Side-chain swaps in an antibody Fv against an MmcQ/YjbR family protein

A loop phenylalanine stands out at this site on the MmcQ/YjbR family DNA-binding protein from Actinomycetes, with side chains from every heavy-chain CDR of the starting Fv gathered around it. All structures and binding effects here are computed predictions, not measurements.

Target: MSAAGDRLQDTARKTALSLPDVSHSRPFTPRLDVYKVADKVFLIVTDDPDEQIITVKCEPEHARALERGYASITPGRYLDKRHWISLGPGRGITKQLINDAVEHSYDLVVDG

Starting Fv: VH: QVQLVQSGAEVRKPGASVKVSCKASGDTFSDQIYSWVRQAPGQGLEWMGSILPRYGDPAYAQKFQGRVTITADESTSTAYMELSSLRSEDTAIYYCARFDPADEVFDSWGKGTLVTVSS VL: DIQMTQSPSTLSASIGDRVTITCRASEGIRSTLAWYQQKPGKAPKLLIYKADSLESGAPSRFSGSGSGTDFTLTISSLQPDDFATYYCQQSKDLPYTFGGGTKLEIK

This is the structural model for those sequences.
Amino acid sequence: MSAAGDRLQDTARKTALSLPDVSHSRPFTPRLDVYKVADKVFLIVTDDPDEQIITVKCEPEHARALERGYASITPGRYLDKRHWISLGPGRGITKQLINDAVEHSYDLVVDG
Amino acid sequence: QVQLVQSGAEVRKPGASVKVSCKASGDTFSDQIYSWVRQAPGQGLEWMGSILPRYGDPAYAQKFQGRVTITADESTSTAYMELSSLRSEDTAIYYCARFDPADEVFDSWGKGTLVTVSS
Amino acid sequence: DIQMTQSPSTLSASIGDRVTITCRASEGIRSTLAWYQQKPGKAPKLLIYKADSLESGAPSRFSGSGSGTDFTLTISSLQPDDFATYYCQQSKDLPYTFGGGTKLEIK
């Protein structure tokens, strides 16, 4: 685990919990903390000290752009790889990028 | 896309244990969630538990807690379910299925393994 | 546990008929509902997720509707391949639970 990974995940959790009507639980494994709004998943925080990632919903074209632009952004783990991305700590993974990714995922789930 | 190949039918006596295997085709086995769902003859479907192989920490339905053990072997891309202290009411087809955690559905299924428990 | 009640338990219909199958949850589940088709001797197959989203590869004659506690699976024009048992599944709370099934038979 790393300080950058801790900051990534802490930022994501704080942002998610600041949004309306968010709940979270660990419904299928203690390693995945799953955040929901209106019973729909928008954020998964992976409790793995060796690989600290978050997973969020993303529009397919935007997801491809992020995957091309950031080494630490990959197709979504556990999920439909077209509509989900995973973010790890790395170059360019700023607090603003993390906040924007979480908020965008929330908006996609609420509006969808 | 993922294919799930299950082990063959089993016959057991009450009080015994059975272990069913589910081999997944694909290079992402460790990062997919695999679940076990059973179906008694002429009955509906019942979720038993799930595992994410990378971590090896399964989740169980409380009804089966203490009797079921779900494991995974990353080197062979195979998930396992072991049910102990078998009773006649455990006679069922045991399915493995891939679980999608975003939509919370079972989107790929094995063909099932019949386990018969009889005296 | 959230109980899922399907009706009818058996439905007889002819090719070309419009068919509806219902599922009722014991408490509100919003839209966290899926539909599965199962043919004799086969595993279940996902048809509908999130109450109304058609799974890739499923025929367009299948549709789902509903939210809260009352849900419907509709087949717009019944085909021979559609004679099967249909199950609903809720995903709001653990344990995930299934309805008792609706067997769709040829009339």

Binder residues are marked HC (heavy chain) or LC (light chain), and unmarked residues, such as that phenylalanine, F28, belong to the target. Numbering is sequential along each chain. Each variant is made from, and compared with, the template, meaning the best design so far.

1. HC P101M is predicted to be advantageous. The CDR-H3 proline lies against F28 and L79, whereas methionine keeps F28 and trades L79 for L32 and Y78. Its longer, flexible side chain probably fills this hydrophobic patch better. The variant becomes the template.

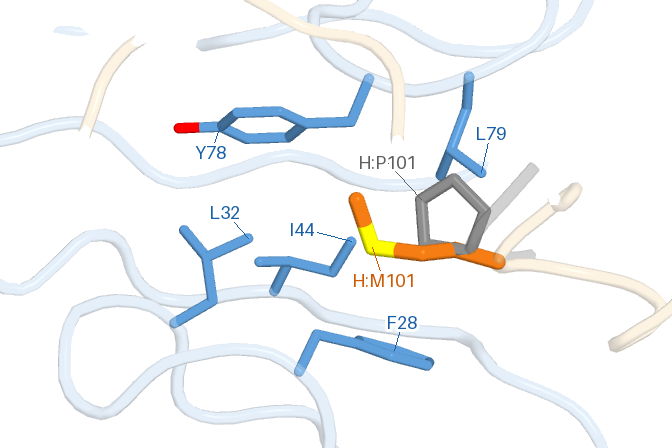
HC P101M among target F28, L32, Y78 and L79, with the old side chain gray, the new one orange and target residues blue. Throughout, dashed lines are the polar contacts of just the one model drawn; the discussion ignores those that don't recur across predictions.

2. HC D31T, Q32P and Y55F together are predicted to be severely damaging. Threonine forfeits the aspartate's salt bridge to R77. Phenylalanine packs more broadly than tyrosine but loses the hydrogen bond to D48. The proline makes no lasting contact and may strain CDR-H1. The template stands.

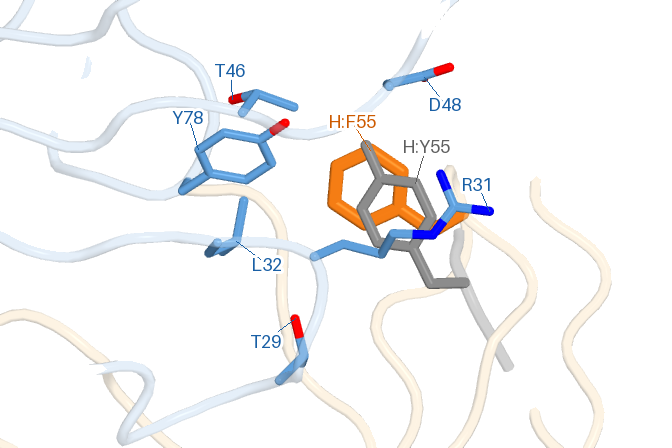
HC Y55F beside target R31, L32, T46, D48 and Y78.

3. With HC D31M and LC L94W, the Fv is predicted to bind more weakly. Methionine still rests on R77 and Y78 but cannot pair with the arginine's charge. The tryptophan's new packing against F28 apparently does not compensate, and both swaps are dropped.

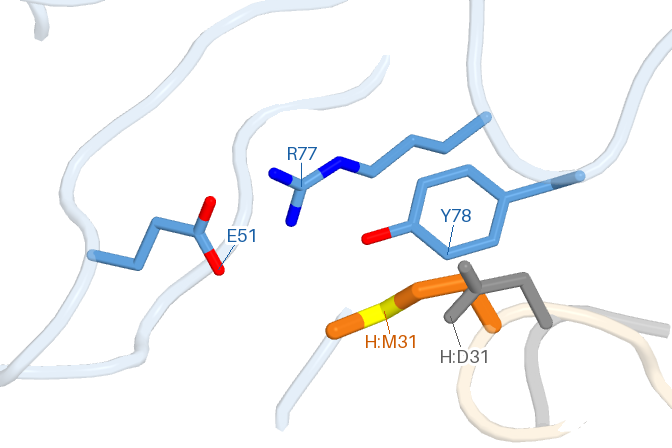
HC D31M near target E51, R77 and Y78.

4. HC D31Y, M101W and A102Y are predicted to be damaging as a set and are not kept. The R77 salt bridge disappears again, and tryptophan leaves F28 while picking up V34 and L79. These losses may outweigh the gains of HC Y102, which meets W84 and hydrogen-bonds to K57.

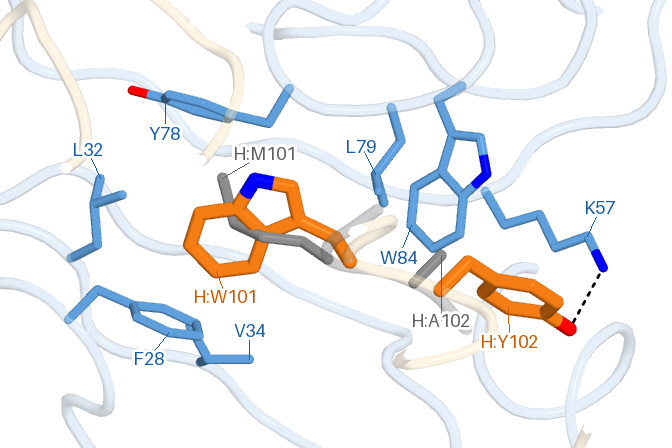
HC M101W and A102Y with target F28, V34, K57, L79 and W84.

5. The variant carrying HC T28D and LC Y96R is predicted to bind more tightly. Aspartate turns a glancing contact with K81 into a salt bridge. Arginine hydrogen-bonds to the P27 backbone, where tyrosine only brushed F28. Either polar contact could explain the gain, and both swaps enter the template.

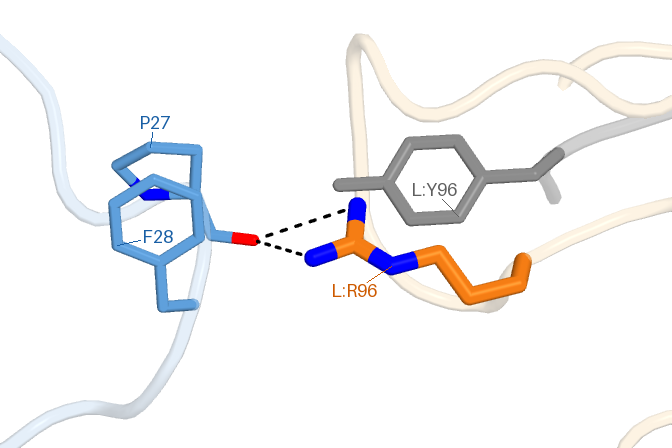
LC Y96R next to target P27 and F28.

6. Combining HC D28F, D31F, F99Y and A102S is predicted to be damaging. The phenylalanines preserve packing on K81, R77 and Y78, but remove negative charge beside a basic loop, and the K81 salt bridge with it. That seems the likeliest cost, since the other swaps change contacts little. None is retained.

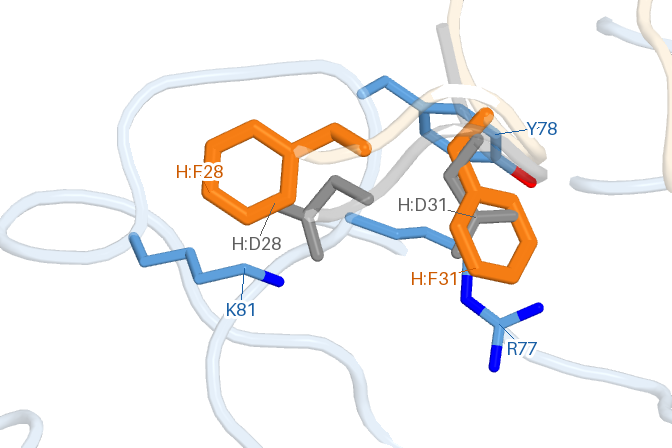
HC D31F and D28F facing target R77, Y78 and K81.

7. HC Y55W with LC T32I and L94Y is predicted to be advantageous. Tryptophan exchanges hydrogen bonds to R77 and Y78 for one to D48, and adds packing on L32 and Y78. LC Y94 lies against F28 and bonds to its backbone, where leucine hardly reached. LC I32 merely grazes K36. All three carry forward, their individual shares unresolved.

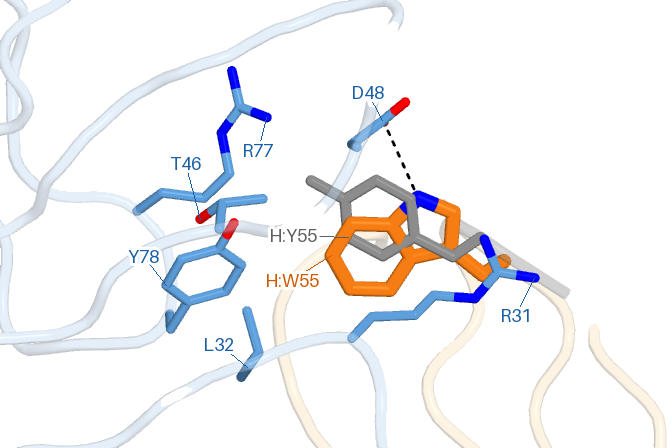
HC Y55W among target R31, L32, T46, D48 and Y78.

8. A variant with HC R54Y, HC F99V and LC R30H is predicted to bind more weakly and is set aside. Tyrosine removes a positive charge near R77, but valine nearly loses touch with F28, and histidine gives up the salt bridge to D39. Either loss could dominate.

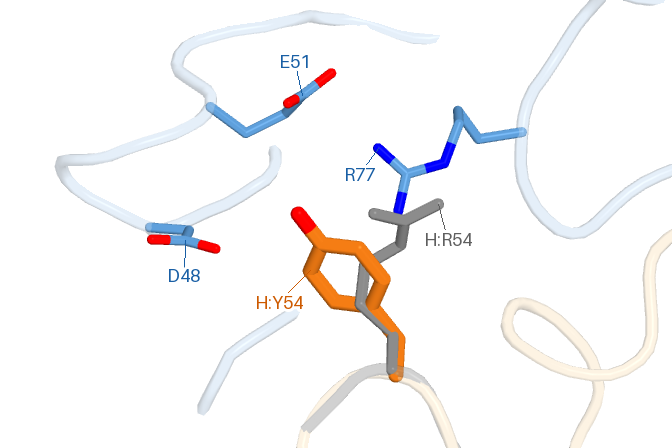
HC R54Y near target D48, E51 and R77.

9. The pair HC R54I and LC S31K is predicted to be damaging. Isoleucine relieves the like-charge approach to R77, lysine skims D39 as serine did, and the K81 salt bridge shifts from HC D28 to HC D31. These contacts do not explain the result. The template is unchanged.

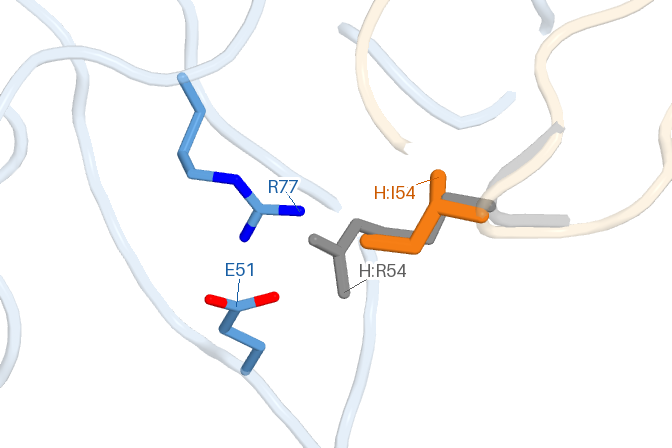
HC R54I beside target E51 and R77.

10. On its own, HC F99L is predicted to be damaging. Both side chains pack against F28, so the difference presumably lies in the fit, with an aromatic ring suiting the target's ring better than a branched aliphatic group does. Phenylalanine stays.

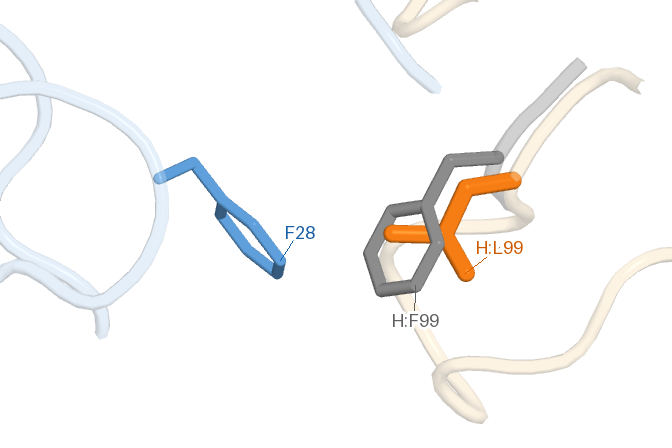
HC F99L against target F28.

11. With HC D31E and D57A plus LC R30Y and K50Q, the Fv is predicted to bind more weakly. Glutamate bridges both R77 and K81, but alanine abandons the T29 hydrogen bond and R31 salt bridge. The LC swaps also surrender a salt bridge and a backbone hydrogen bond at D39. The losses seem to prevail, and the set is discarded.

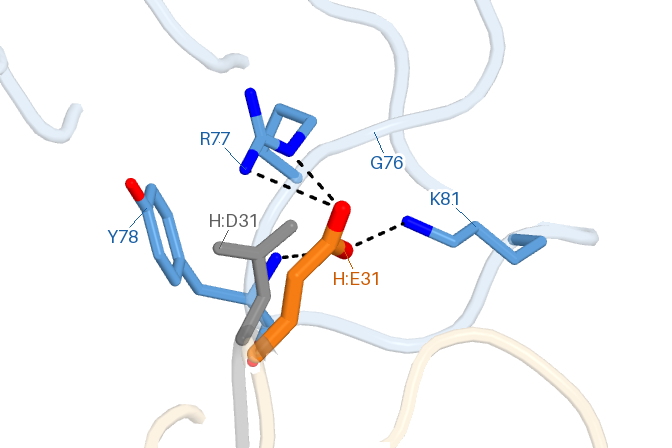
HC D31E with target R77, Y78 and K81.

12. HC D57G, A102L and E104H are predicted to be highly damaging and go no further. In the template, HC D57 pairs with R31 and HC E104 with K36. Removing both acids may be responsible, but the variant cannot be placed reliably on the target, so its contacts are unknown.

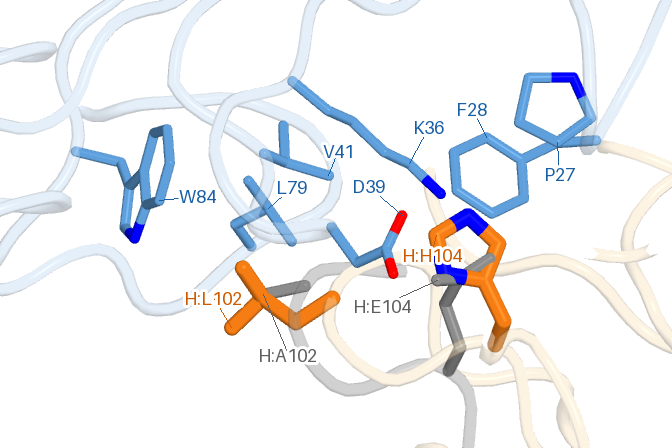
HC E104H and A102L with target F28, K36, V41 and L79.

13. The variant with HC D28T and I33L and LC Y94W and R96K is predicted to bind more weakly. Threonine loses the K81 salt bridge, and lysine lets go of the P27 backbone. Tryptophan bonds to that backbone instead of F28's. Packing on F28 persists at HC 33 and LC 94, which suggests that the cost is polar. The template holds.

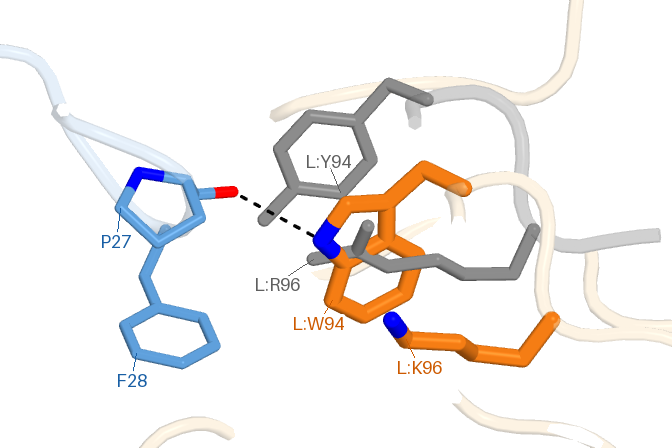
LC Y94W and R96K beside target P27 and F28.

14. With HC W55K, HC E104L and LC Y94S, the Fv is predicted to bind far more weakly. The swaps remove aromatic rings that meet L32, Y78 and F28, along with the acid paired with K36, plausibly too much to lose at once. No dependable bound arrangement emerges to show new contacts, and nothing is kept.

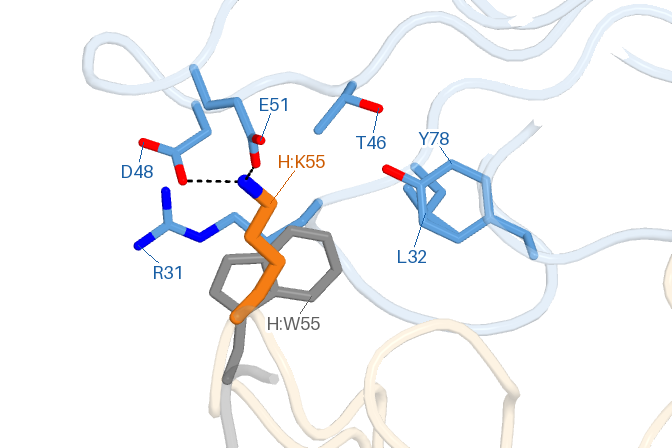
HC W55K near target R31, L32, D48 and Y78.

15. HC I33L, P58T and A102F with LC R30S are predicted to be advantageous. Phenylalanine settles against K40, V41 and W84, where alanine scarcely reached the target, a plausible but unisolated source of the gain. HC L33 maintains contact with F28, HC T58 has no stable partner, and LC S30 replaces the D39 salt bridge with a hydrogen bond. This is the new template.

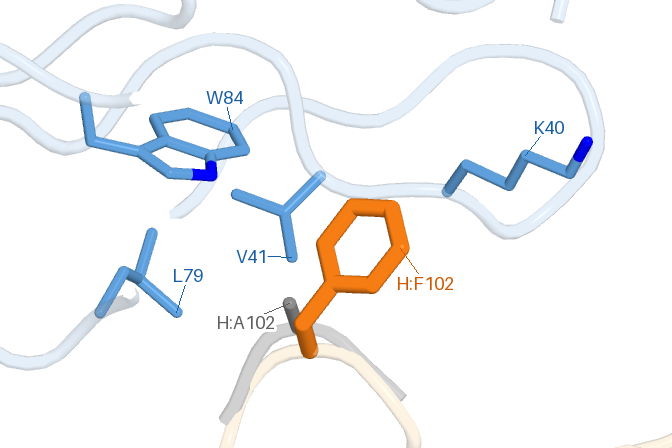
HC A102F among target K40, V41, L79 and W84.

16. HC W55Y and F102Y are predicted to be tolerated, with essentially no change in binding. HC Y102 keeps the phenylalanine's partners. HC Y55 loses packing on L32 and Y78 and hydrogen-bonds to R77 rather than D48. Both positions appear to accept another aromatic ring, at least jointly. The template remains as it is.

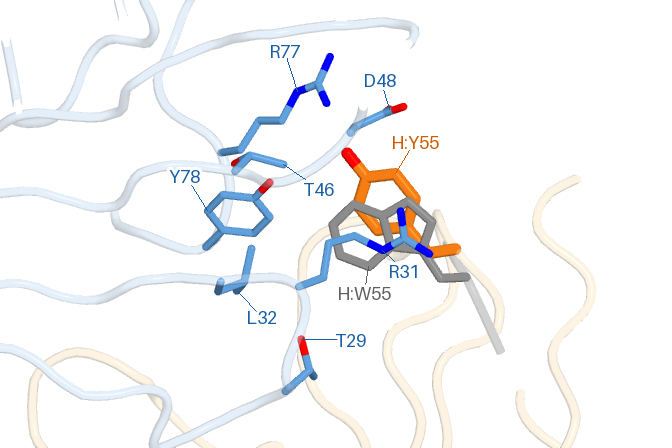
HC W55Y with target R31, T46, D48, R77 and Y78.

17. Together, HC D28W and M101I are predicted to be strongly damaging. Tryptophan lies along R77 and K81 without the aspartate's salt bridge. Isoleucine retains F28 and Y78 but trades L32 for I44, while HC L33 loses F28. Lost charge pairing and a poorer fit of the branched side chain may both contribute. Neither swap is adopted.

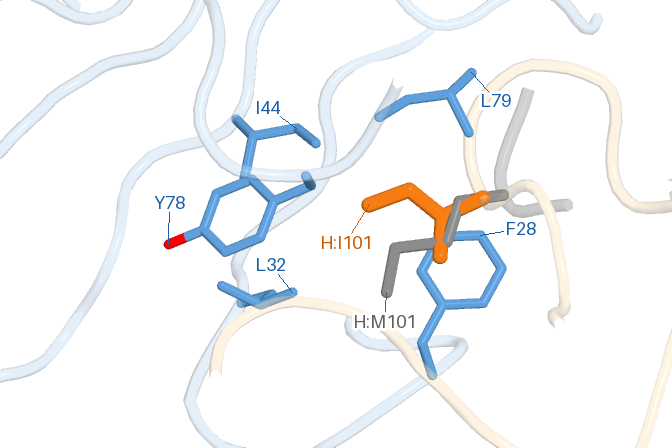
HC M101I among target F28, L32, I44 and Y78.

The best design overall is variant 15, which is predicted to bind far more tightly than the starting Fv, with a confidently modelled interface. It carries HC T28D, I33L, Y55W, P58T, P101M and A102F, and LC R30S, T32I, L94Y and Y96R.

Final Fv: VH: QVQLVQSGAEVRKPGASVKVSCKASGDDFSDQLYSWVRQAPGQGLEWMGSILPRWGDTAYAQKFQGRVTITADESTSTAYMELSSLRSEDTAIYYCARFDMFDEVFDSWGKGTLVTVSS VL: DIQMTQSPSTLSASIGDRVTITCRASEGISSILAWYQQKPGKAPKLLIYKADSLESGAPSRFSGSGSGTDFTLTISSLQPDDFATYYCQQSKDYPRTFGGGTKLEIK

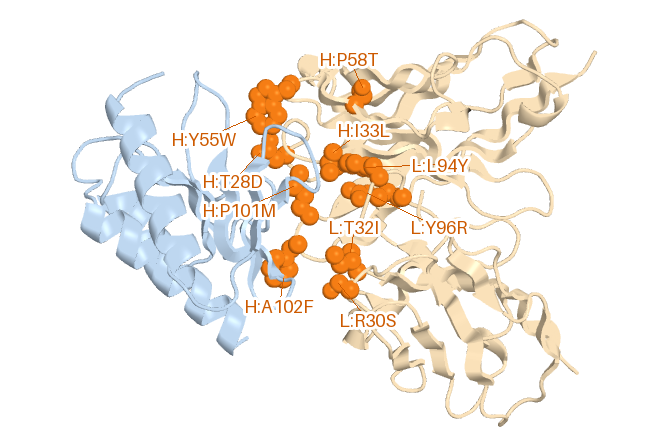
The final complex, with the target pale blue, the binder pale orange and side chains that differ from the start as orange spheres.

The predictions favor a binder that encloses F28 in well-fitted hydrophobic side chains. Single swaps support methionine over proline at HC 101 and phenylalanine over leucine at HC 99. The remaining preferences rest on combined swaps. They point to an aromatic ring at HC 55 against R31, T46 and D48, another at HC 102 against V41 and W84, and tyrosine at LC 94 and arginine at LC 96 to hydrogen-bond to the backbone of F28 and P27.

Around that core, the predictions favor acids facing the target's basic residues: HC D28 at K81, HC D31 near R77, HC D57 at R31 and HC E104 at K36, with LC hydrogen-bond donors toward D39. They disfavor exchanging those acids for uncharged side chains, even ones that preserve packing, and shrinking the aromatic residue at HC 99. Replacing HC R54 merely because it lies near R77 also finds no support.